Biochemist: The binder covers a patch of the target made from one short helix, the loop that runs on from it, and a second loop close by. The target is a polymerase beta nucleotidyltransferase domain-containing protein from Bacteria, and the binder is an 85-residue minibinder built of helices.

Target sequence: MSVPFSREHADIIKTILVRYPYSFFAFGSRVKGIHKTFSDLDLCYKEKIPDSVIATLLDDFEQSDLPFKVDIVAWQRCTPEFQQQIKNDLIPVETLWR

Starting binder sequence: SVFRRLRRDAKDVPRDLYKTVEDGPSARNRIRIAELRAELDRILEEIEKNLTAEELESVLRMFKSFGPDPFGYQDRLRRMIRAKQ

What does the starting design do on that patch?

Structural biologist: Most of the work falls to the binder's helix 1. Its R4 forms a salt bridge with the target's D59, and its R7 does the same with D65. K11 and R15 follow along the target's helix and the loop after it, through F61 to K69. Further along, the binder's Y18, K19 and E22 meet the second loop, K36 to D40. Helix 3 adds R61, M62, S65 and F66 around the target's D65, P67 and F38. All of this is computed: the structures and the gains or losses in binding alike are predictions, and none has been measured.

Biochemist: The first mutant carries two substitutions, R to E at position 15 in helix 1 and S to T at position 65 in helix 3. How does it compare with the starting design, which is the incumbent?

Structural biologist: The pair is predicted to be strongly damaging, so the starting design remains the incumbent. Its R15 lies against the target's P67, F68 and K69, while S65 hydrogen-bonds to H9 and to the backbone of D65. In the mutant, neither new side chain can be placed reliably. Glutamate is shorter than arginine and may cover less of that loop, but the two substitutions can't be separated.

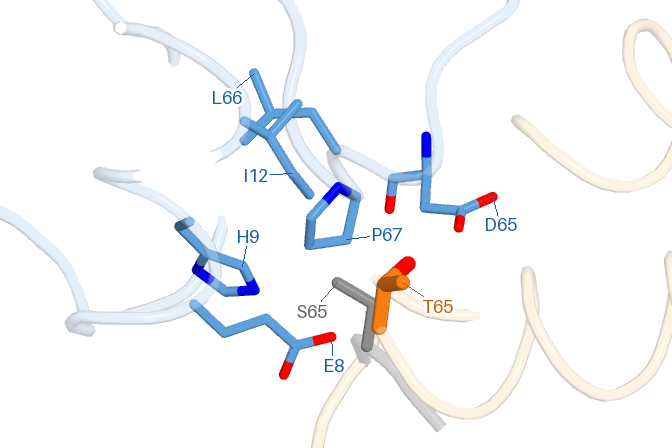
S65T on the binder, laid onto the earlier design's pose, with the old side chain in gray, the new one in orange and target residues E8, H9, I12, D65, L66 and P67 in blue. Each close-up shows one of several predicted models, with close polar atoms joined by dashes; the description keeps to bonds found in a majority of the models.

Biochemist: Next, R to M at position 7 in helix 1, together with M to F at position 62 in helix 3.

Structural biologist: This mutant is computed to be strongly favorable, and it becomes the incumbent, carrying M7 and F62. R7 had a salt bridge with the target's D65 and a hydrogen bond to the backbone of Q63; M7 only grazes Q63. F62 rests against D65, as M62 did. Meanwhile the binder's K11 picks up a salt bridge with D65. Perhaps removing one positive charge leaves D65 free to pair with K11, though this mutant alone can't divide the credit between the two substitutions.

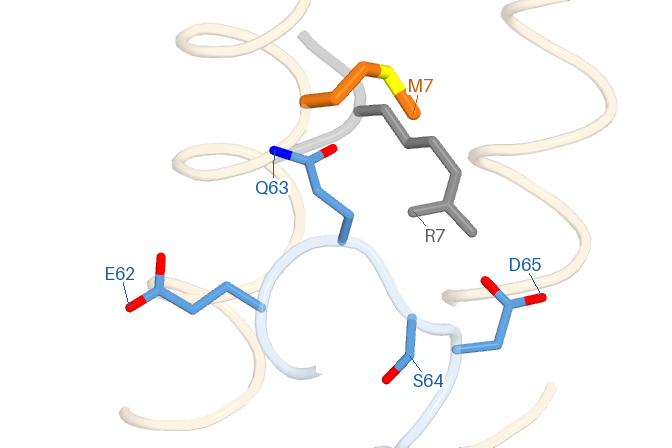
R7M on the binder, with target residues E62, Q63, S64 and D65.

Biochemist: Now a single substitution near the start of helix 1: R to T at position 4.

Structural biologist: It is predicted to be damaging, and the incumbent stays. R4 holds a salt bridge with the target's D59 and lies against Q63, where its backbone also hydrogen-bonds. T4 keeps no steady contact with the target. Threonine is short and uncharged, so the likely cost is the lost pairing with D59.

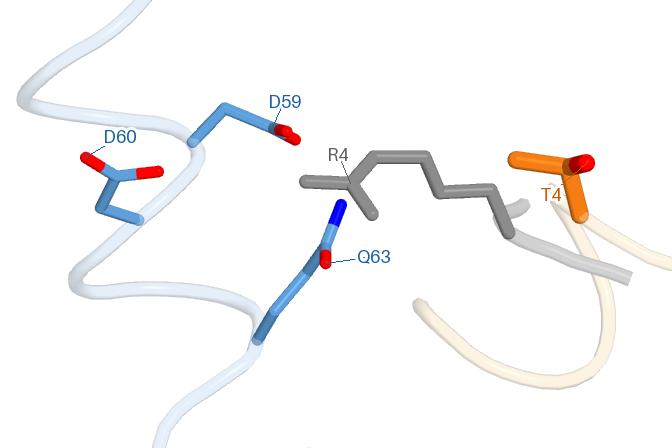
R4T on the binder, with target residues D59, D60 and Q63.

Biochemist: What about F to M at position 62, which puts the original residue back in helix 3 while M7 stays?

Structural biologist: Strongly damaging, according to the prediction, so the incumbent keeps F62. That phenylalanine sits against the target's D65, and with methionine the side chain can no longer be placed reliably. This mutant isolates position 62: with M7 present, much of the incumbent's predicted advantage depends on the phenylalanine. The flat aromatic ring may suit the spot better than a flexible chain, although a single contact with D65 hardly explains so large an effect.

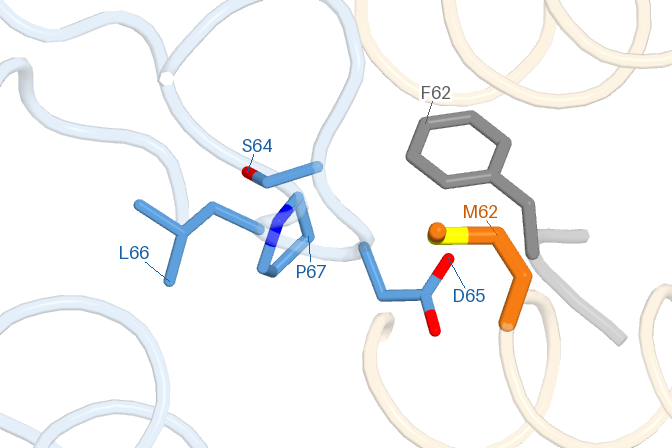
F62M on the binder, with target residues S64, D65, L66 and P67.

Biochemist: Position 31 is in helix 2. There the substitution is I to A.

Structural biologist: That one is predicted to be tolerated, with binding about the same, and the incumbent is kept. Neither I31 nor A31 has a steady contact with the target. The binder's D16 now touches the target's K69, but with no clear change in predicted binding. The smaller side chain probably matters little because this position is away from the interface.

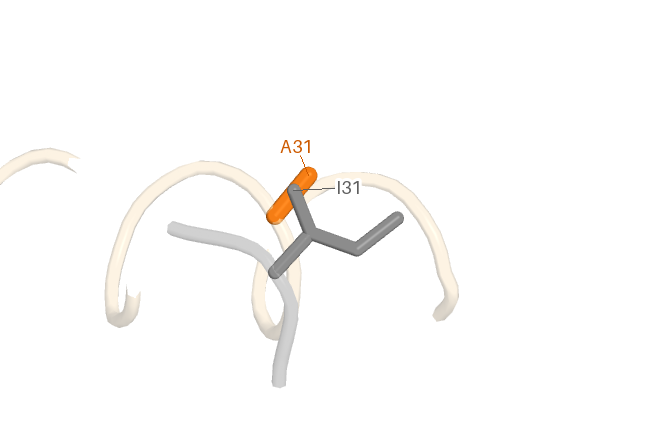
I31A on the binder, with no target residue close enough to be drawn.

Biochemist: Back in helix 1, at the end that faces the target's second loop, E to M at position 22.

Structural biologist: The substitution is computed to be strongly unfavorable and is not carried forward. E22's side chain hydrogen-bonds to T37 and to the backbone of T37 and F38, and it also lies against K36. M22 keeps the hydrogen bond from its own backbone to K36 and some contact with F38, but the side-chain hydrogen bonds are gone. Methionine is about as long as glutamate, so the loss probably comes from polarity and charge rather than reach.

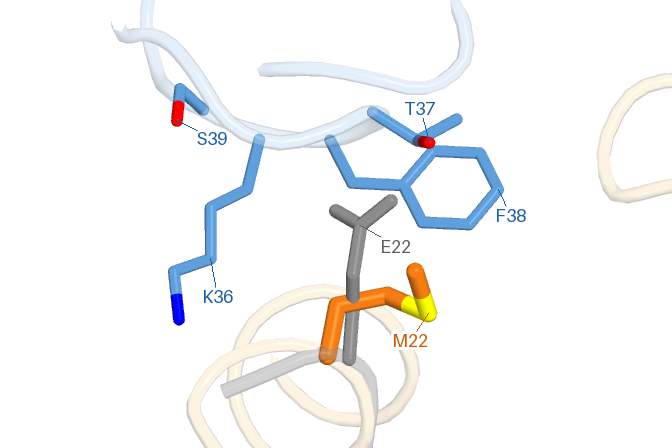
E22M on the binder, with target residues K36, T37, F38 and S39.

Biochemist: Another pair: L to I at position 17 in helix 1, and F to M at position 62.

Structural biologist: Together they are predicted to be strongly damaging, and the incumbent is unchanged. L17 has no steady contact with the target, whereas F62 touches D65; in the mutant, neither replacement is placed reliably. Since F62M is strongly damaging by itself, the result says little about L17I.

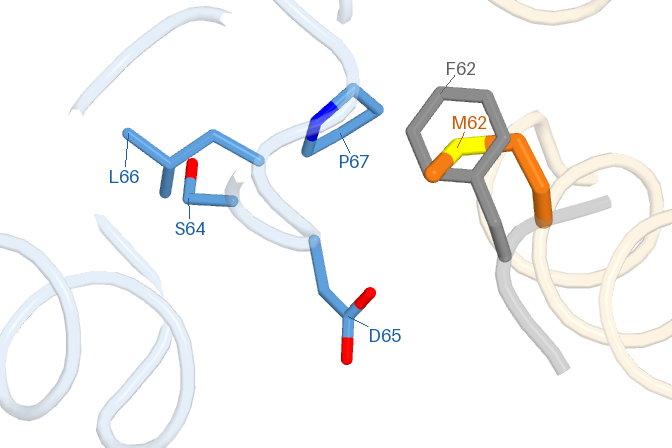
F62M on the binder, from the mutant that also carries L17I, with target residues S64, D65, L66 and P67.

Biochemist: And N to T at position 50 in helix 2, again with F to M at position 62?

Structural biologist: Again the computed effect is strongly unfavorable, and the incumbent holds. N50 makes no steady contact with the target, and F62 gives up its place against D65. The methionine alone could account for the loss, so any effect of T50 stays hidden.

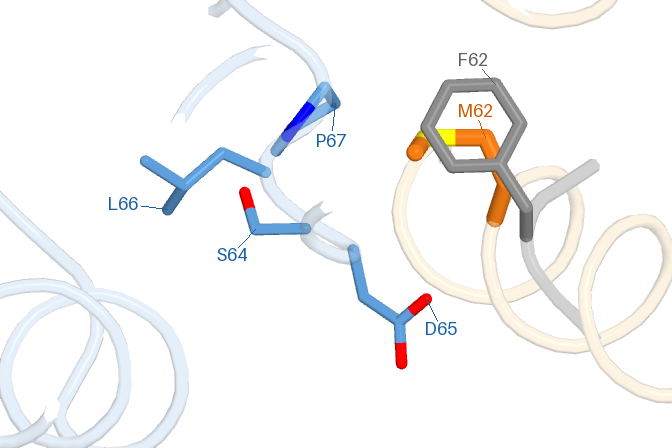
F62M on the binder, from the mutant that also carries N50T, with target residues S64, D65, L66 and P67.

Biochemist: The next mutant changes P to D at position 25, in a loop, and S to N at position 58 in helix 3.

Structural biologist: This pair is predicted to be tolerated: binding comes out about level, and the incumbent is retained. None of the four side chains, old or new, has a steady contact with the target. That distance probably explains why even a new negative charge at position 25 changes so little.

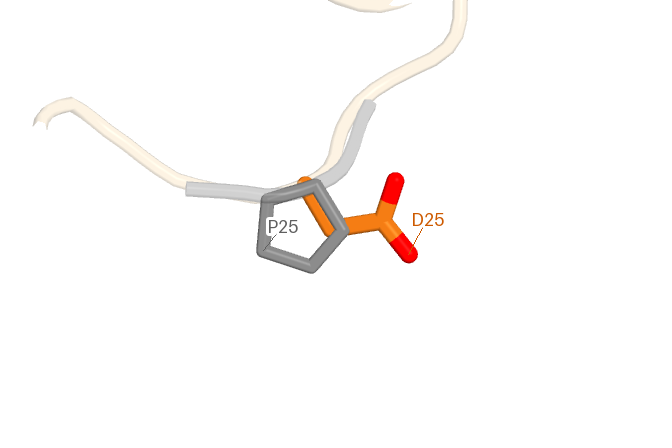
P25D on the binder, with no target residue close enough to be drawn.

Biochemist: Two substitutions in helix 1 now: R to E at position 15 and D to N at position 23.

Structural biologist: The prediction is strongly damaging, so neither is kept. In the incumbent, R15's side chain hydrogen-bonds to the backbone of the target's E62, S64 and L66 and lies along P67, F68 and K69. D23 only brushes K36. Neither replacement settles into a reliable position. A negative side chain beside E62 would be expected to repel it, which makes R15E the likelier culprit, but the pair was not split.

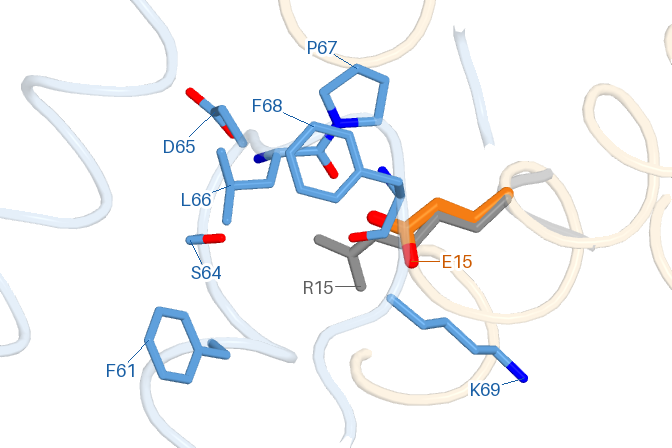
R15E on the binder, laid onto the earlier design's pose, with target residues F61, S64, D65, L66, P67, F68 and K69.

Biochemist: Consider R to A at position 8, also in helix 1.

Structural biologist: On its own this is computed to be unfavorable, and the incumbent stays in place. R8 lies against the target's E62, while A8 scarcely reaches E62 or Q63. Alanine has neither the length nor the positive charge to answer an acidic neighbor, which probably accounts for the loss.

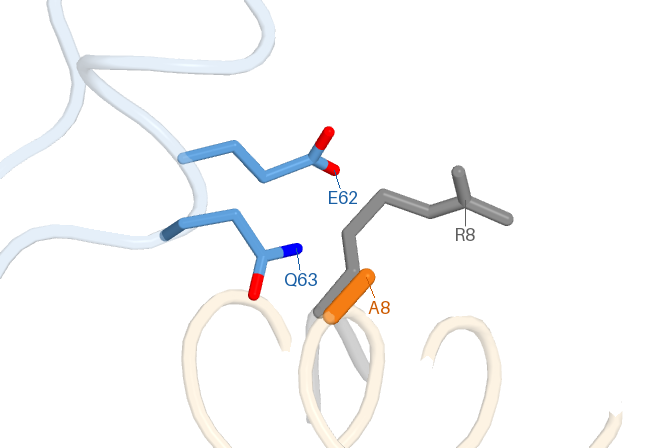
R8A on the binder, with target residues E62 and Q63.

Biochemist: Position 15 once more, this time R to H, combined with D to N at position 23.

Structural biologist: Strongly damaging is again the prediction, and the incumbent is unchanged. R15's hydrogen bonds to the backbone of E62, S64 and L66 are lost from the model, and neither H15 nor N23 is placed with confidence. Histidine is shorter than arginine and often uncharged, so it may not span the same stretch. D23N is present here too, so position 15 still hasn't been tested by itself.

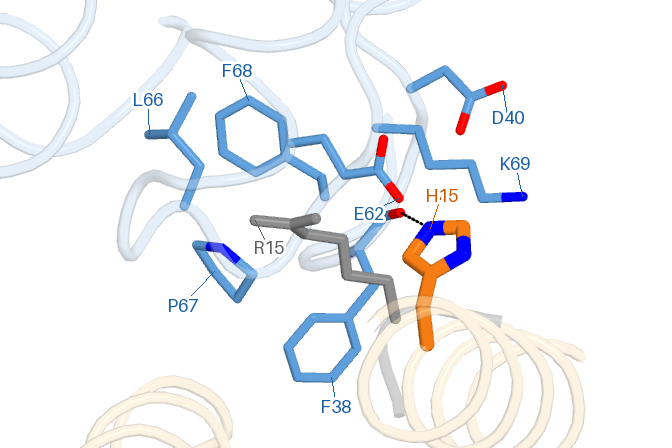
R15H on the binder, with target residues F38, D40, E62, L66, P67, F68 and K69.

Biochemist: Helix 4 has not come up yet. What does Q to L at position 74 do?

Structural biologist: It is predicted to be strongly damaging, so Q74 stays in the incumbent. Q74 has no steady contact with the target, and L74 can't be placed reliably. The contacts don't explain the result. An effect on the binder's own fold is possible, but nothing here shows it.

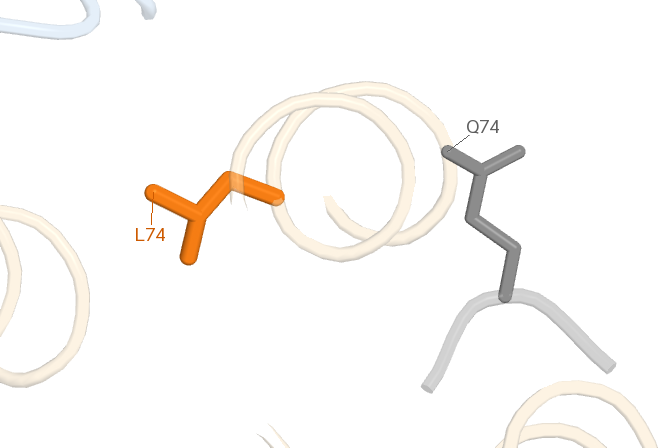
Q74L on the binder, laid onto the earlier design's pose, with no target residue close enough to be drawn.

Biochemist: Here is a pair of milder replacements in helix 1: R to N at position 8 and E to D at position 22.

Structural biologist: The two together are computed to be unfavorable, and the incumbent is not displaced. N8 gains hydrogen bonds to the target's D59, E62 and Q63, yet the mutant still loses. D22 keeps its hydrogen bonds to the backbone of T37 and F38 but no longer has the one to T37's side chain. Aspartate is one carbon shorter than glutamate, which may cost it that reach, though the share due to each substitution is unknown.

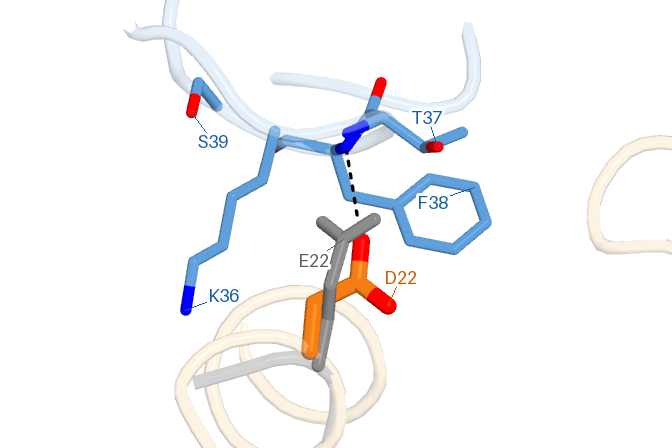
E22D on the binder, with target residues K36, T37, F38 and S39.

Biochemist: Would another aromatic residue do at position 62? The substitution is F to Y.

Structural biologist: It is predicted to be strongly damaging, and F62 remains in the incumbent. The phenylalanine sits against the target's D65; the tyrosine has no reliable placement. Tyrosine keeps the ring but adds a polar hydroxyl, so this spot may not accommodate the extra group.

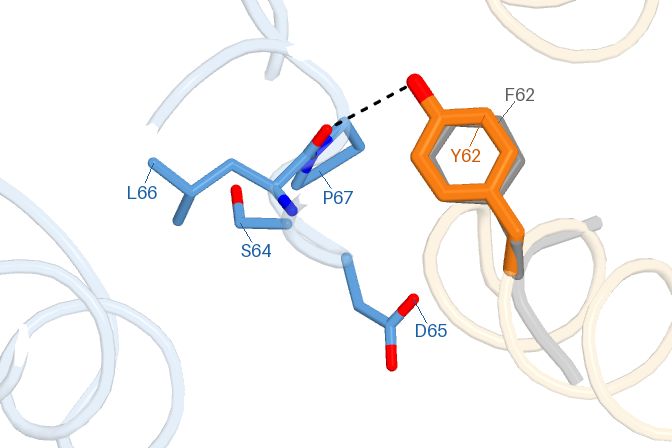
F62Y on the binder, with target residues S64, D65, L66 and P67.

Biochemist: In helix 2, K to R at position 49 swaps one positive side chain for another.

Structural biologist: This substitution is predicted to be advantageous, and the mutant becomes the incumbent, with R49 added to M7 and F62. Neither K49 nor R49 has a steady contact with the target. The one gain at the interface is elsewhere, where R15 adds a hydrogen bond to the backbone of the target's F61. How position 49 would bring that about is not clear from the contacts.

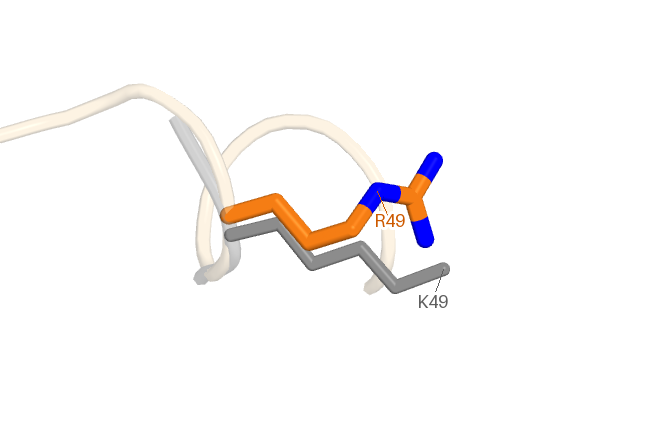
K49R on the binder, with no target residue close enough to be drawn.

Biochemist: Now K to M at position 11, in the middle of helix 1.

Structural biologist: Computed to be strongly unfavorable, it leaves the incumbent as it was. K11 forms a salt bridge with the target's D65 and hydrogen-bonds to the backbone of Q63 and S64. M11 can't be placed reliably. Methionine has similar length but no charge, so it can't replace that salt bridge, and this probably drives the loss.

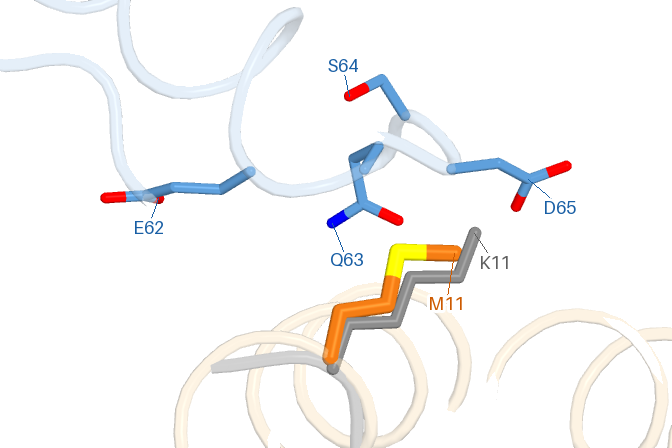
K11M on the binder, laid onto the earlier design's pose, with target residues E62, Q63, S64 and D65.

Biochemist: Then R to H at position 15 with E to M at position 22, both in helix 1.

Structural biologist: The pair is predicted to be strongly damaging, and the incumbent stands. R15 serves the backbone from F61 to L66, E22 serves the loop at K36 to F38, and neither replacement is reliably placed. E22M was strongly damaging alone in the earlier incumbent, so it may explain much of this; the part played by R15H can't be read out.

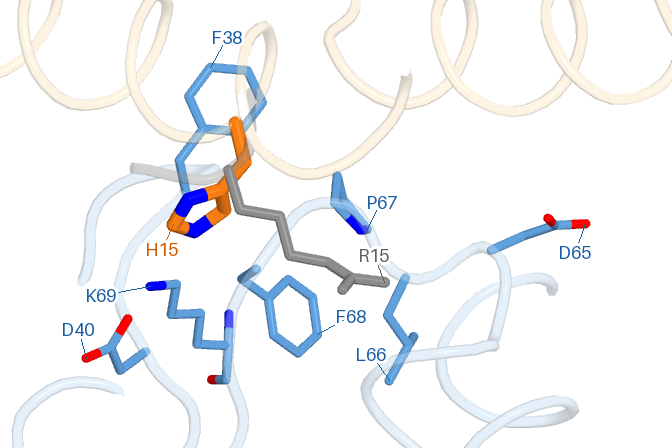
R15H on the binder, with target residues F38, D40, D65, L66, P67, F68 and K69.

Biochemist: That was the last mutant. Which design finishes as the overall best?

Structural biologist: The one with three substitutions from the start: R to M at position 7, M to F at position 62 and K to R at position 49. It is predicted to bind far better than the starting design, and its interface is modelled with confidence.

Final binder sequence: SVFRRLMRDAKDVPRDLYKTVEDGPSARNRIRIAELRAELDRILEEIERNLTAEELESVLRFFKSFGPDPFGYQDRLRRMIRAKQ

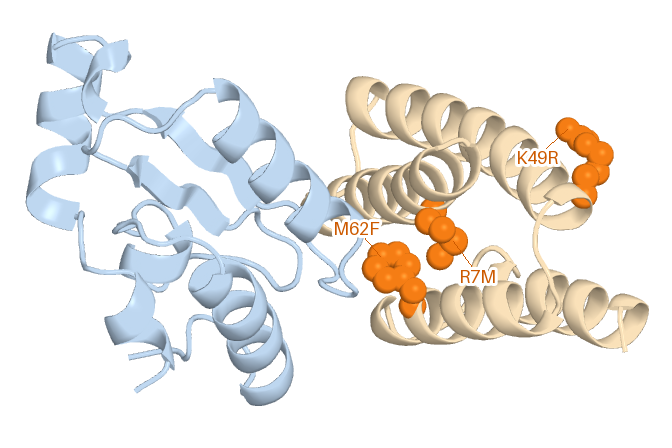
The whole final complex, with the target in pale blue, the binder in pale orange and the side chains that differ from the start as orange spheres.

Biochemist: So what does this target want from a binder?

Structural biologist: The predictions favor a helix that lays long, positive side chains along the target's acidic helix and the loop after it. R4 pairs with D59, R8 with D59 and E62, and K11 with D65. Trimming R4 to threonine or R8 to alanine is predicted to hurt, and removing K11's charge hurts badly. Arginine at position 15 also looks important, since it reaches the backbone from F61 to L66, but both glutamate and histidine were tried there only alongside other substitutions.

At the second loop, position 22 favors glutamate, which hydrogen-bonds to T37 and the backbone of T37 and F38. Methionine is strongly unfavorable there, and aspartate was part of a losing pair. Y18 and F66 against F38, and K19 with D40, look useful from their contacts alone, as none was varied.

Position 62 favors phenylalanine: with M7 in place, both methionine and tyrosine are strongly damaging. More positive charge isn't always better, since M7 belongs to the best design, though R7M was never compared alone with the start.

Away from the interface, I31A is tolerated, as is the pair at positions 25 and 58. Distance is no guarantee, however: K49R helps and Q74L does serious harm, neither for a reason the contacts reveal. The predictions favor keeping the charged and polar anchors of helix 1, keeping a plain aromatic ring at position 62, and checking even remote substitutions one at a time.